Scientist: The target is a YbjN domain-containing protein from Actinomyces.

Target sequence: MSRERLARLLVSEGWRGQYNDDGDFQFRVEEDVVICVMLRGPQDEVLNVTGLMMEPIPKSLLDEARFAIDERHRGHLWPQCFWTDNEDAEQTFLIGAHLAVDWEAGVTDQQLELQIEDAVLYCVQAFNDFRDRLGLHS

Starting minibinder: MEPEYIIIEFEDKKGKGRKMYIGAGYKNYGQIFNIYMWLANFSPDEEFRKKAKEKAKKYKKKGQFKSVSEEELKELLKFLPMFGFKVKKIEEE

The predicted pose of the binder on its target:
Amino acid sequence: MSRERLARLLVSEGWRGQYNDDGDFQFRVEEDVVICVMLRGPQDEVLNVTGLMMEPIPKSLLDEARFAIDERHRGHLWPQCFWTDNEDAEQTFLIGAHLAVDWEAGVTDQQLELQIEDAVLYCVQAFNDFRDRLGLHS
Amino acid sequence: MEPEYIIIEFEDKKGKGRKMYIGAGYKNYGQIFNIYMWLANFSPDEEFRKKAKEKAKKYKKKGQFKSVSEEELKELLKFLPMFGFKVKKIEEE
């Protein structure tokens, strides 16, 4: 698996995004989710799909977010969810999620495509669950 | 039931401190696998990333909701500082 192969696949699938300064492919899904598709490992064999829910969340909801993340981890393998401070807005945080797969044994284009699509879906589903639990629709 | 969690502090590529909160009530093979795979992607040191990938292989198997032993959890907590992270945790025992 290589960055060139991943790039050809993403273009053929119609994903509209761009490579960032680190060489990772970044695109938006809906206006409030940013997805980053990364290759890691010494042979670019580890696929990582990381999503970030761009909606700033007031820290008054942090305990609820921690509880929701823990509950989700009890019942779902993917994605692994986390939160981080938001440097752009004081007293807020962001929720993110990631999925990583080790393709050391190799991967077909079809398998890689399906894994990326599933990873995006898993991130969006988790973020929607968190929005519902935290009341982030007003 | 009050959730437990692990706090992983790390520096990003620009040297800025960041935190990741992972609920400890998860205590199952799947979530320990996810933690090691996260370390394999985001640890600042390449050798630590490789070691984290090796550690993750133990937890890749069937039974991903199977509970981890205390020894397996202690192994993770012992190795987190070796992966270039400062470990702060809130653990209720």

Colleague: All structures and binding outcomes here are predictions, with no measured affinities behind them.

Scientist: What does K53->R + K57->H do? The binder's K53 forms salt bridges with the target's E45, D102 and E104, and its K57 pairs with E104.

Colleague: Predicted binding is reduced, and the binder cannot be placed reliably. Histidine is short and mostly neutral, while arginine's charged tip is bulkier than lysine's, so either might suit this acidic patch poorly. The starting sequence remains the working design.

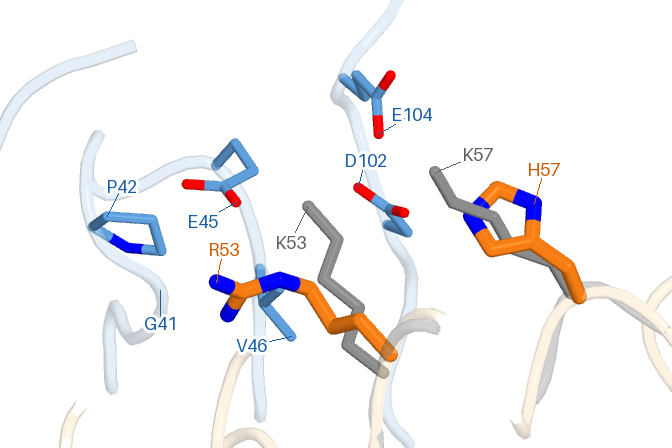
K53->R + K57->H near the target's E45, D102 and E104, with old side chains gray, new ones orange and target residues blue. Here and below, any dashes link polar atoms that lie close in one sampled model; the text goes by what most predictions agree on, which may be fewer bonds.

Scientist: And K19->S + W38->Y? The binder's K19 grazes the target's T84, and W38, in the first helix, rests against the target's H98.

Colleague: This variant is predicted to bind worse, with no dependable placement. Tyrosine may cover H98 less well than tryptophan, though K19->S could also contribute.

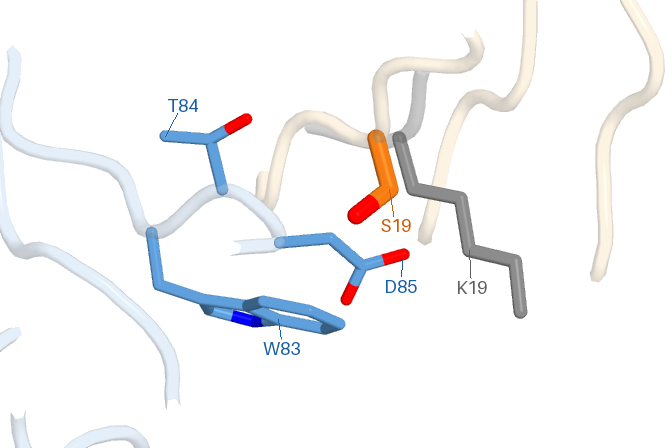
K19->S beside the target's W83, T84 and D85.

Scientist: How about P3->R + Q64->I, both in binder loops? P3 lies against the target's D70, and Q64 brushes its L77.

Colleague: Predicted binding is improved, and this becomes the working design. I64 settles against L77, a plausible hydrophobic match, while R3 only skims the target's R66 and F67. Neither substitution can be credited alone.

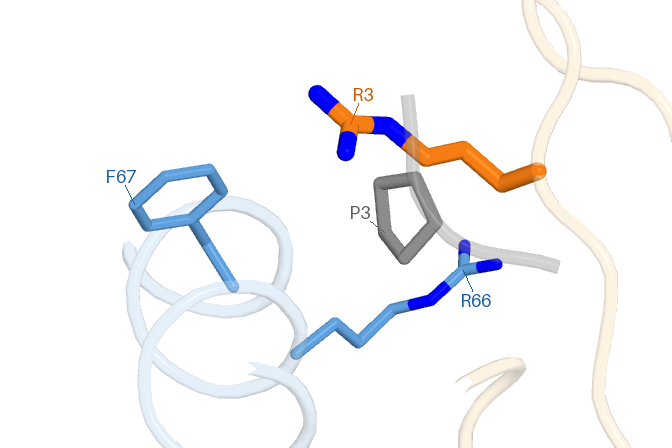
P3->R beside the target's R66 and F67.

Scientist: What if that lightly touching arginine changes again, with R3->H?

Colleague: Predicted binding is weaker, although H3 gains a hydrogen bond to the target's D70. Perhaps a long, positive side chain better suits this acidic target helix, but the contacts don't explain the loss. R3 stays.

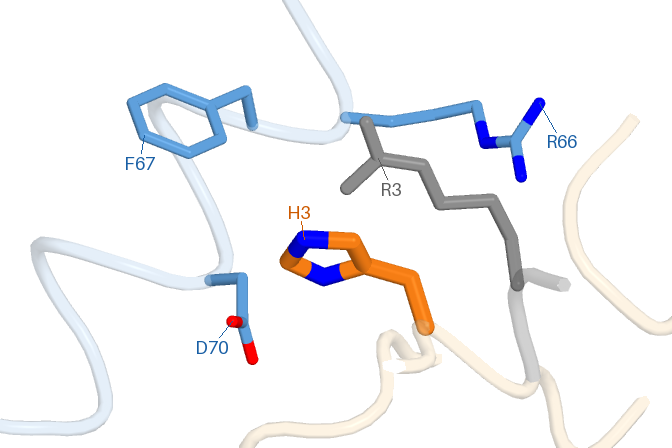
R3->H near the target's R66, F67 and D70.

Scientist: In the binder's second strand, M20 lies against the target's F82. What about M20->W?

Colleague: Predicted binding is essentially unchanged. Tryptophan meets the same F82, so its larger ring apparently adds little here. The working design keeps methionine.

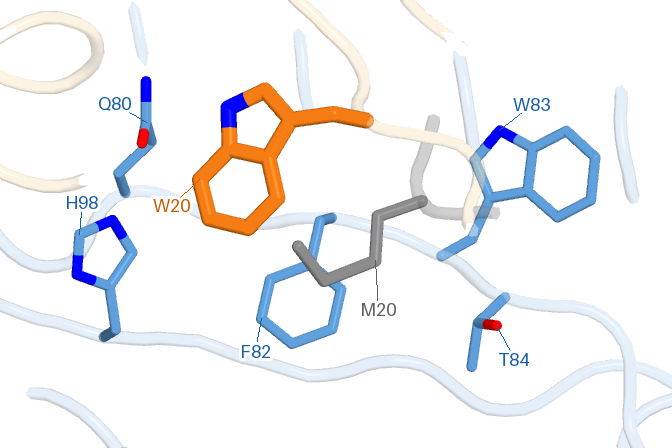
M20->W near the target's F82 and H98.

Scientist: What comes of A24->L + R49->K? The binder's loop residue A24 just reaches the target's D70, and R49, in the second helix, has no lasting contact.

Colleague: A large predicted loss, with the binder's position left uncertain. A bulky, nonpolar leucine might crowd D70, but the lysine's part cannot be separated out.

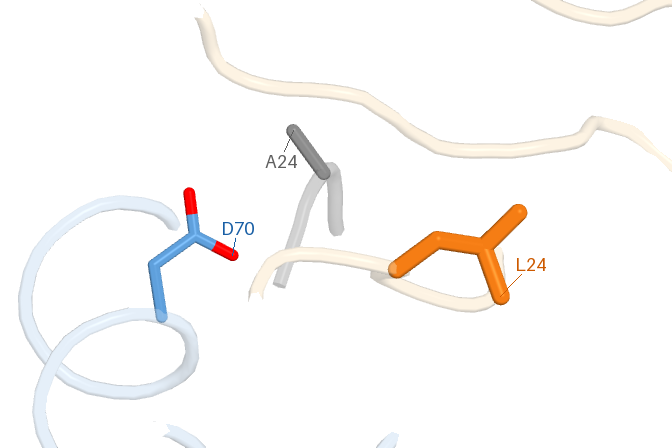
A24->L beside the target's D70.

Scientist: And M20->W + G23->P? The binder's M20 is still against the target's F82, and G23, in the same strand, has only slight contact with D70.

Colleague: This variant is predicted to bind far better and becomes the working design. P23 nestles against the target's R66 and I69, with a backbone hydrogen bond to H73. W20 now spans the target's T50, F82 and H98, and the binder's N41 gains contact with V46. Since M20->W alone made no real difference, proline probably drives the gain, possibly in cooperation with tryptophan. Its ring adds nonpolar surface and may stiffen the strand in a useful shape.

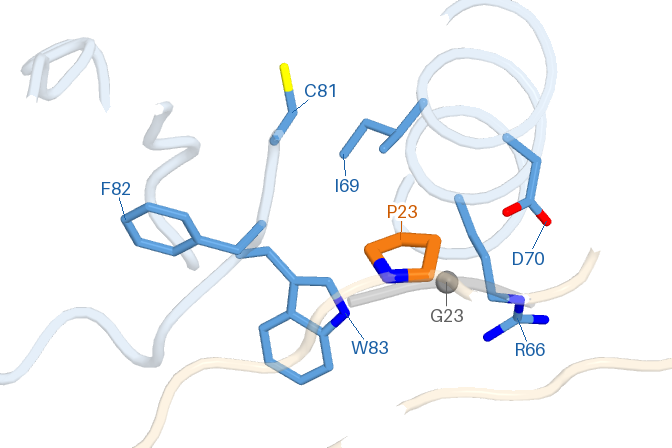
G23->P near the target's R66, I69 and D70.

Scientist: What about A24->S + F65->E? The binder's A24 now makes a backbone hydrogen bond to the target's D70, and its loop residue F65 covers R74, G75 and H76.

Colleague: Predicted binding is reduced, so both stay as they were. S24 only brushes D70, and E65 keeps no stable contact. The binder's I64 shifts from the target's L77 to G75 and H76, and its Q31 gains a hydrogen bond to the H73 backbone. Losing the aromatic cover is a plausible cause, as is losing the bond to D70.

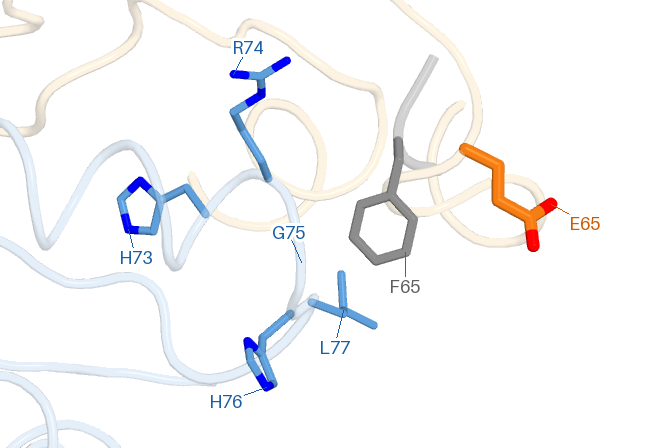
F65->E near the target's R74, G75 and H76.

Scientist: How does A40->M + K53->Y fare? The binder's A40, in the first helix, grazes the target's G41, and K53 bridges to E45, D102 and E104.

Colleague: Predicted binding is much weaker, and no trustworthy arrangement emerges. Tyrosine cannot form those salt bridges, and methionine may be too large beside G41.

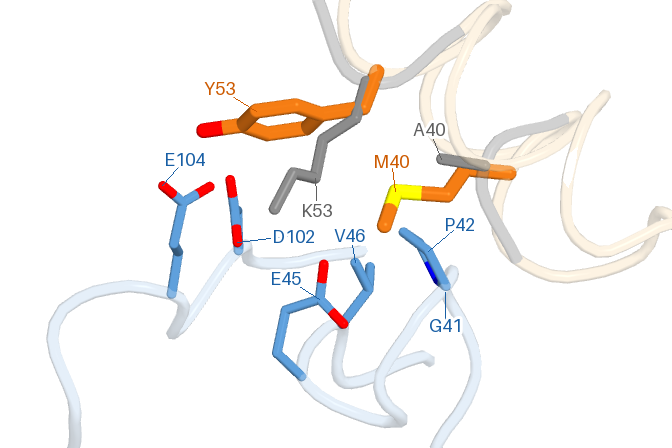
A40->M + K53->Y near the target's G41, E45, D102 and E104.

Scientist: And K16->R + K53->E? The binder's K16, in the second strand, pairs with the target's E87, and K53 faces that same acidic patch.

Colleague: The variant is predicted to bind far worse, and its placement is unreliable. Arginine preserves the charge at 16, so the likelier cause is repulsion between the binder's E53 and the target's carboxylates. Still, K53 never changes alone.

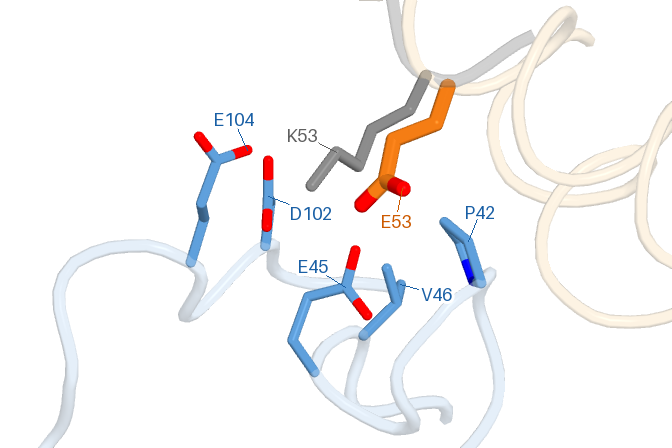
K53->E near the target's E45, D102 and E104.

Scientist: What does W38->M do by itself, where the binder's ring meets the target's H98?

Colleague: It brings a predicted loss. M38 still reaches H98, and the binder's F42 and Y26 gain contact with H98 and H73, respectively. However, its Q31 loses a hydrogen bond to the target's Q80, M37 leaves D102, and N41 leaves V46. The broad, rigid ring may help seat the whole helix, so it stays.

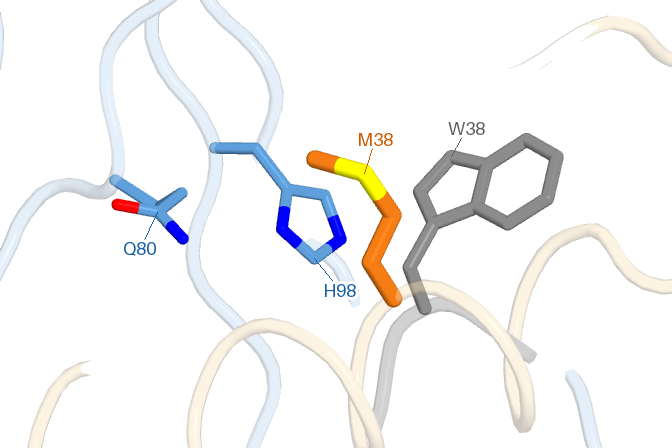
W38->M near the target's Q80 and H98.

Scientist: What about N34->Q + K50->S? The binder's N34, in the first helix, hydrogen-bonds to the target's W78 and L77 backbone and touches Q80. Its K50, in the second helix, leans on P42.

Colleague: Predicted binding is sharply reduced. Q34 touches W78 and Q80, but trades the original hydrogen bonds for one to the target's A100 backbone. S50 has no lasting contact, and the binder's P23 loses R66, although M37 gains V46. Glutamine may be too long for asparagine's niche, and serine too short to reach P42.

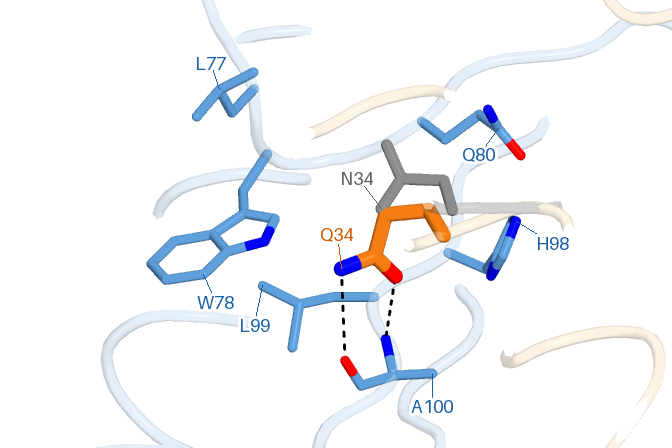
N34->Q among the target's L77, W78, Q80 and A100.

Scientist: And W38->S, again at the binder's contact with the target's H98?

Colleague: The predicted loss is large, and the binder has no dependable position. Serine removes nearly all the ring's bulk. Together with the methionine result, and less directly the tyrosine one, this suggests the site needs a large, flat side chain.

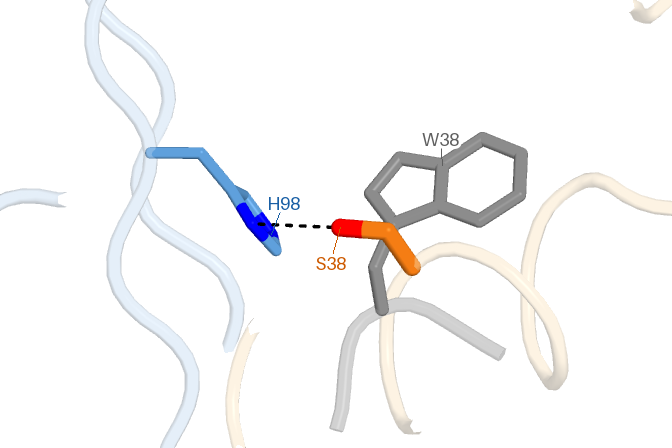
W38->S beside the target's H98.

Scientist: How about F42->T + E46->F? The binder's F42, in the first helix, sits against the target's M38, R40 and N48, while E46, in the second, touches P42.

Colleague: This one is predicted to bind much worse, with no reliable placement. Threonine probably cannot fill the space the aromatic ring occupied, though the new phenylalanine at 46 might also fit badly.

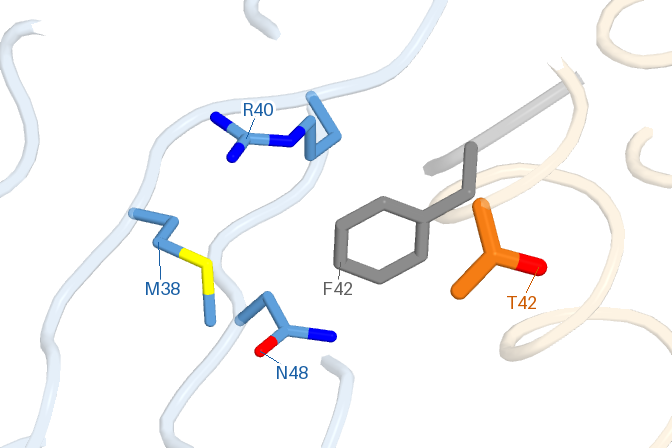
F42->T near the target's M38, R40 and N48.

Scientist: What happens with Q31->D? The binder's Q31, in the first helix, lies against the target's H73 and hydrogen-bonds to Q80 and the H76 backbone.

Colleague: Predicted binding is far weaker, and the complex cannot be modelled with confidence. Aspartate is shorter, charged and lacks a side-chain hydrogen-bond donor, so it probably cannot sustain that network.

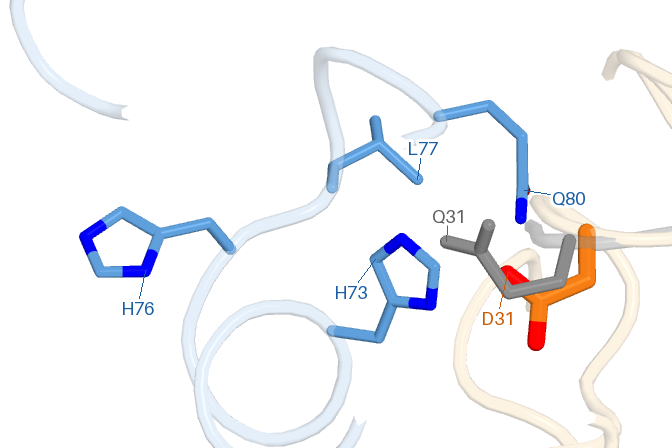
Q31->D among the target's H73, H76, L77 and Q80.

Scientist: And N34->Q + E46->K? The binder's N34 bonds to the target's L77 and W78, and E46 touches P42.

Colleague: There is a large predicted loss. Q34 again exchanges those bonds for one to the A100 backbone, and K46 makes no stable contact. The binder's R3 gains a salt bridge with the target's D70, and M37 shifts from D102 to V46. The repeated pattern implicates glutamine's extra length, though neither variant isolates it.

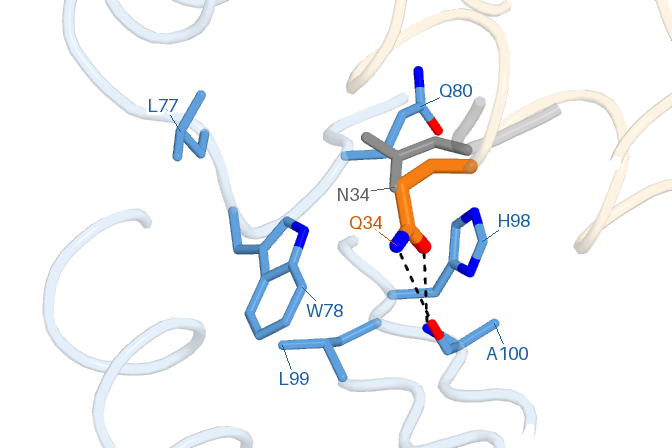
N34->Q near the target's L77, W78, Q80 and A100.

Scientist: What about G30->W + I35->H in the binder's first helix? G30 skims the target's L77, and I35 skims Q80.

Colleague: Predicted binding is greatly reduced, and the binder's position is uncertain. Tryptophan may not fit where glycine sat, and a polar histidine could disturb the helix's packing. The working design still carries only P3->R + M20->W + G23->P + Q64->I.

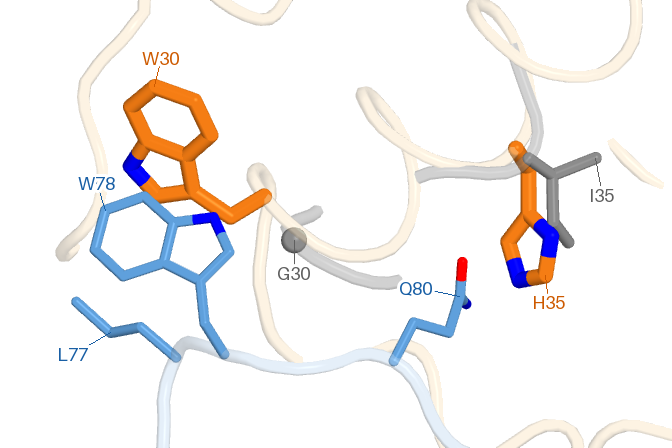
G30->W + I35->H near the target's L77, W78 and Q80.

Scientist: And E46->L alone, where the binder's glutamate touches the target's P42?

Colleague: Predicted binding is stronger, and leucine joins the working design. L46 itself only brushes the target's G41 and P42, but the binder's N41 and R49 both gain hydrogen bonds to the G41 backbone. A neutral, helix-favoring residue may let those neighbors settle against the loop. The earlier phenylalanine and lysine came with other substitutions, so their own effects remain unknown.

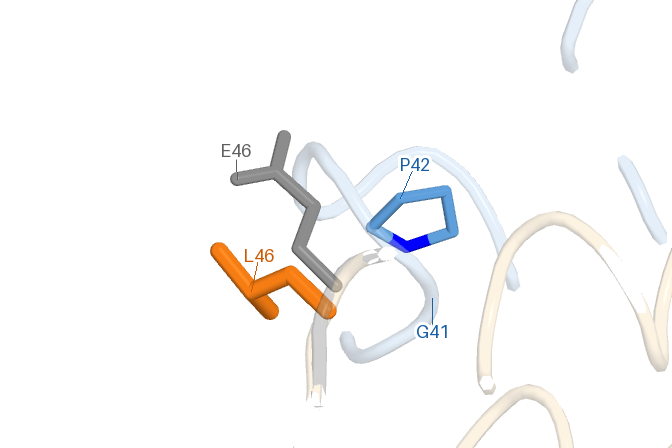
E46->L beside the target's G41 and P42.

Scientist: Which design comes out best overall?

Colleague: That one, carrying P3->R + M20->W + G23->P + E46->L + Q64->I. It is predicted to bind far better than the start, and its interface is modelled with confidence.

Final sequence: MEREYIIIEFEDKKGKGRKWYIPAGYKNYGQIFNIYMWLANFSPDLEFRKKAKEKAKKYKKKGIFKSVSEEELKELLKFLPMFGFKVKKIEEE

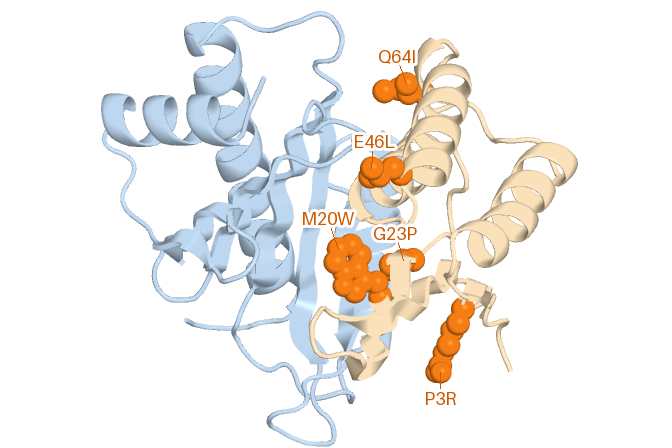
The whole final complex, with the target pale blue, the binder pale orange and side chains that differ from the start as orange spheres.

Scientist: So what does this target want from a binder?

Colleague: The predictions favor a binder strand running along the target's W83, with proline at 23 against the target's R66 and I69, accompanied by tryptophan at 20 over F82. In the binder's first helix, they favor Q31 and N34 for hydrogen bonds around the target's H76 to Q80, tryptophan at 38 against H98, and probably an aromatic at 42 against M38.

They also favor positive side chains facing the target's acids: the binder's K53 and K57 at the patch of E45, D102 and E104, K16 at E87, and R3, which pairs with D63 in the final model. Nonpolar residues appear to suit the target's loops, with the binder's L46 near P42, I64 on L77 and F65 over R74 to H76.

The clearest things to avoid are shrinking the binder's W38 and putting aspartate at 31 or histidine at 3. Paired substitutions also argue, less firmly, against lengthening N34, replacing K53, removing the rings at 42 or 65, and adding bulk at 24, 30 or 40.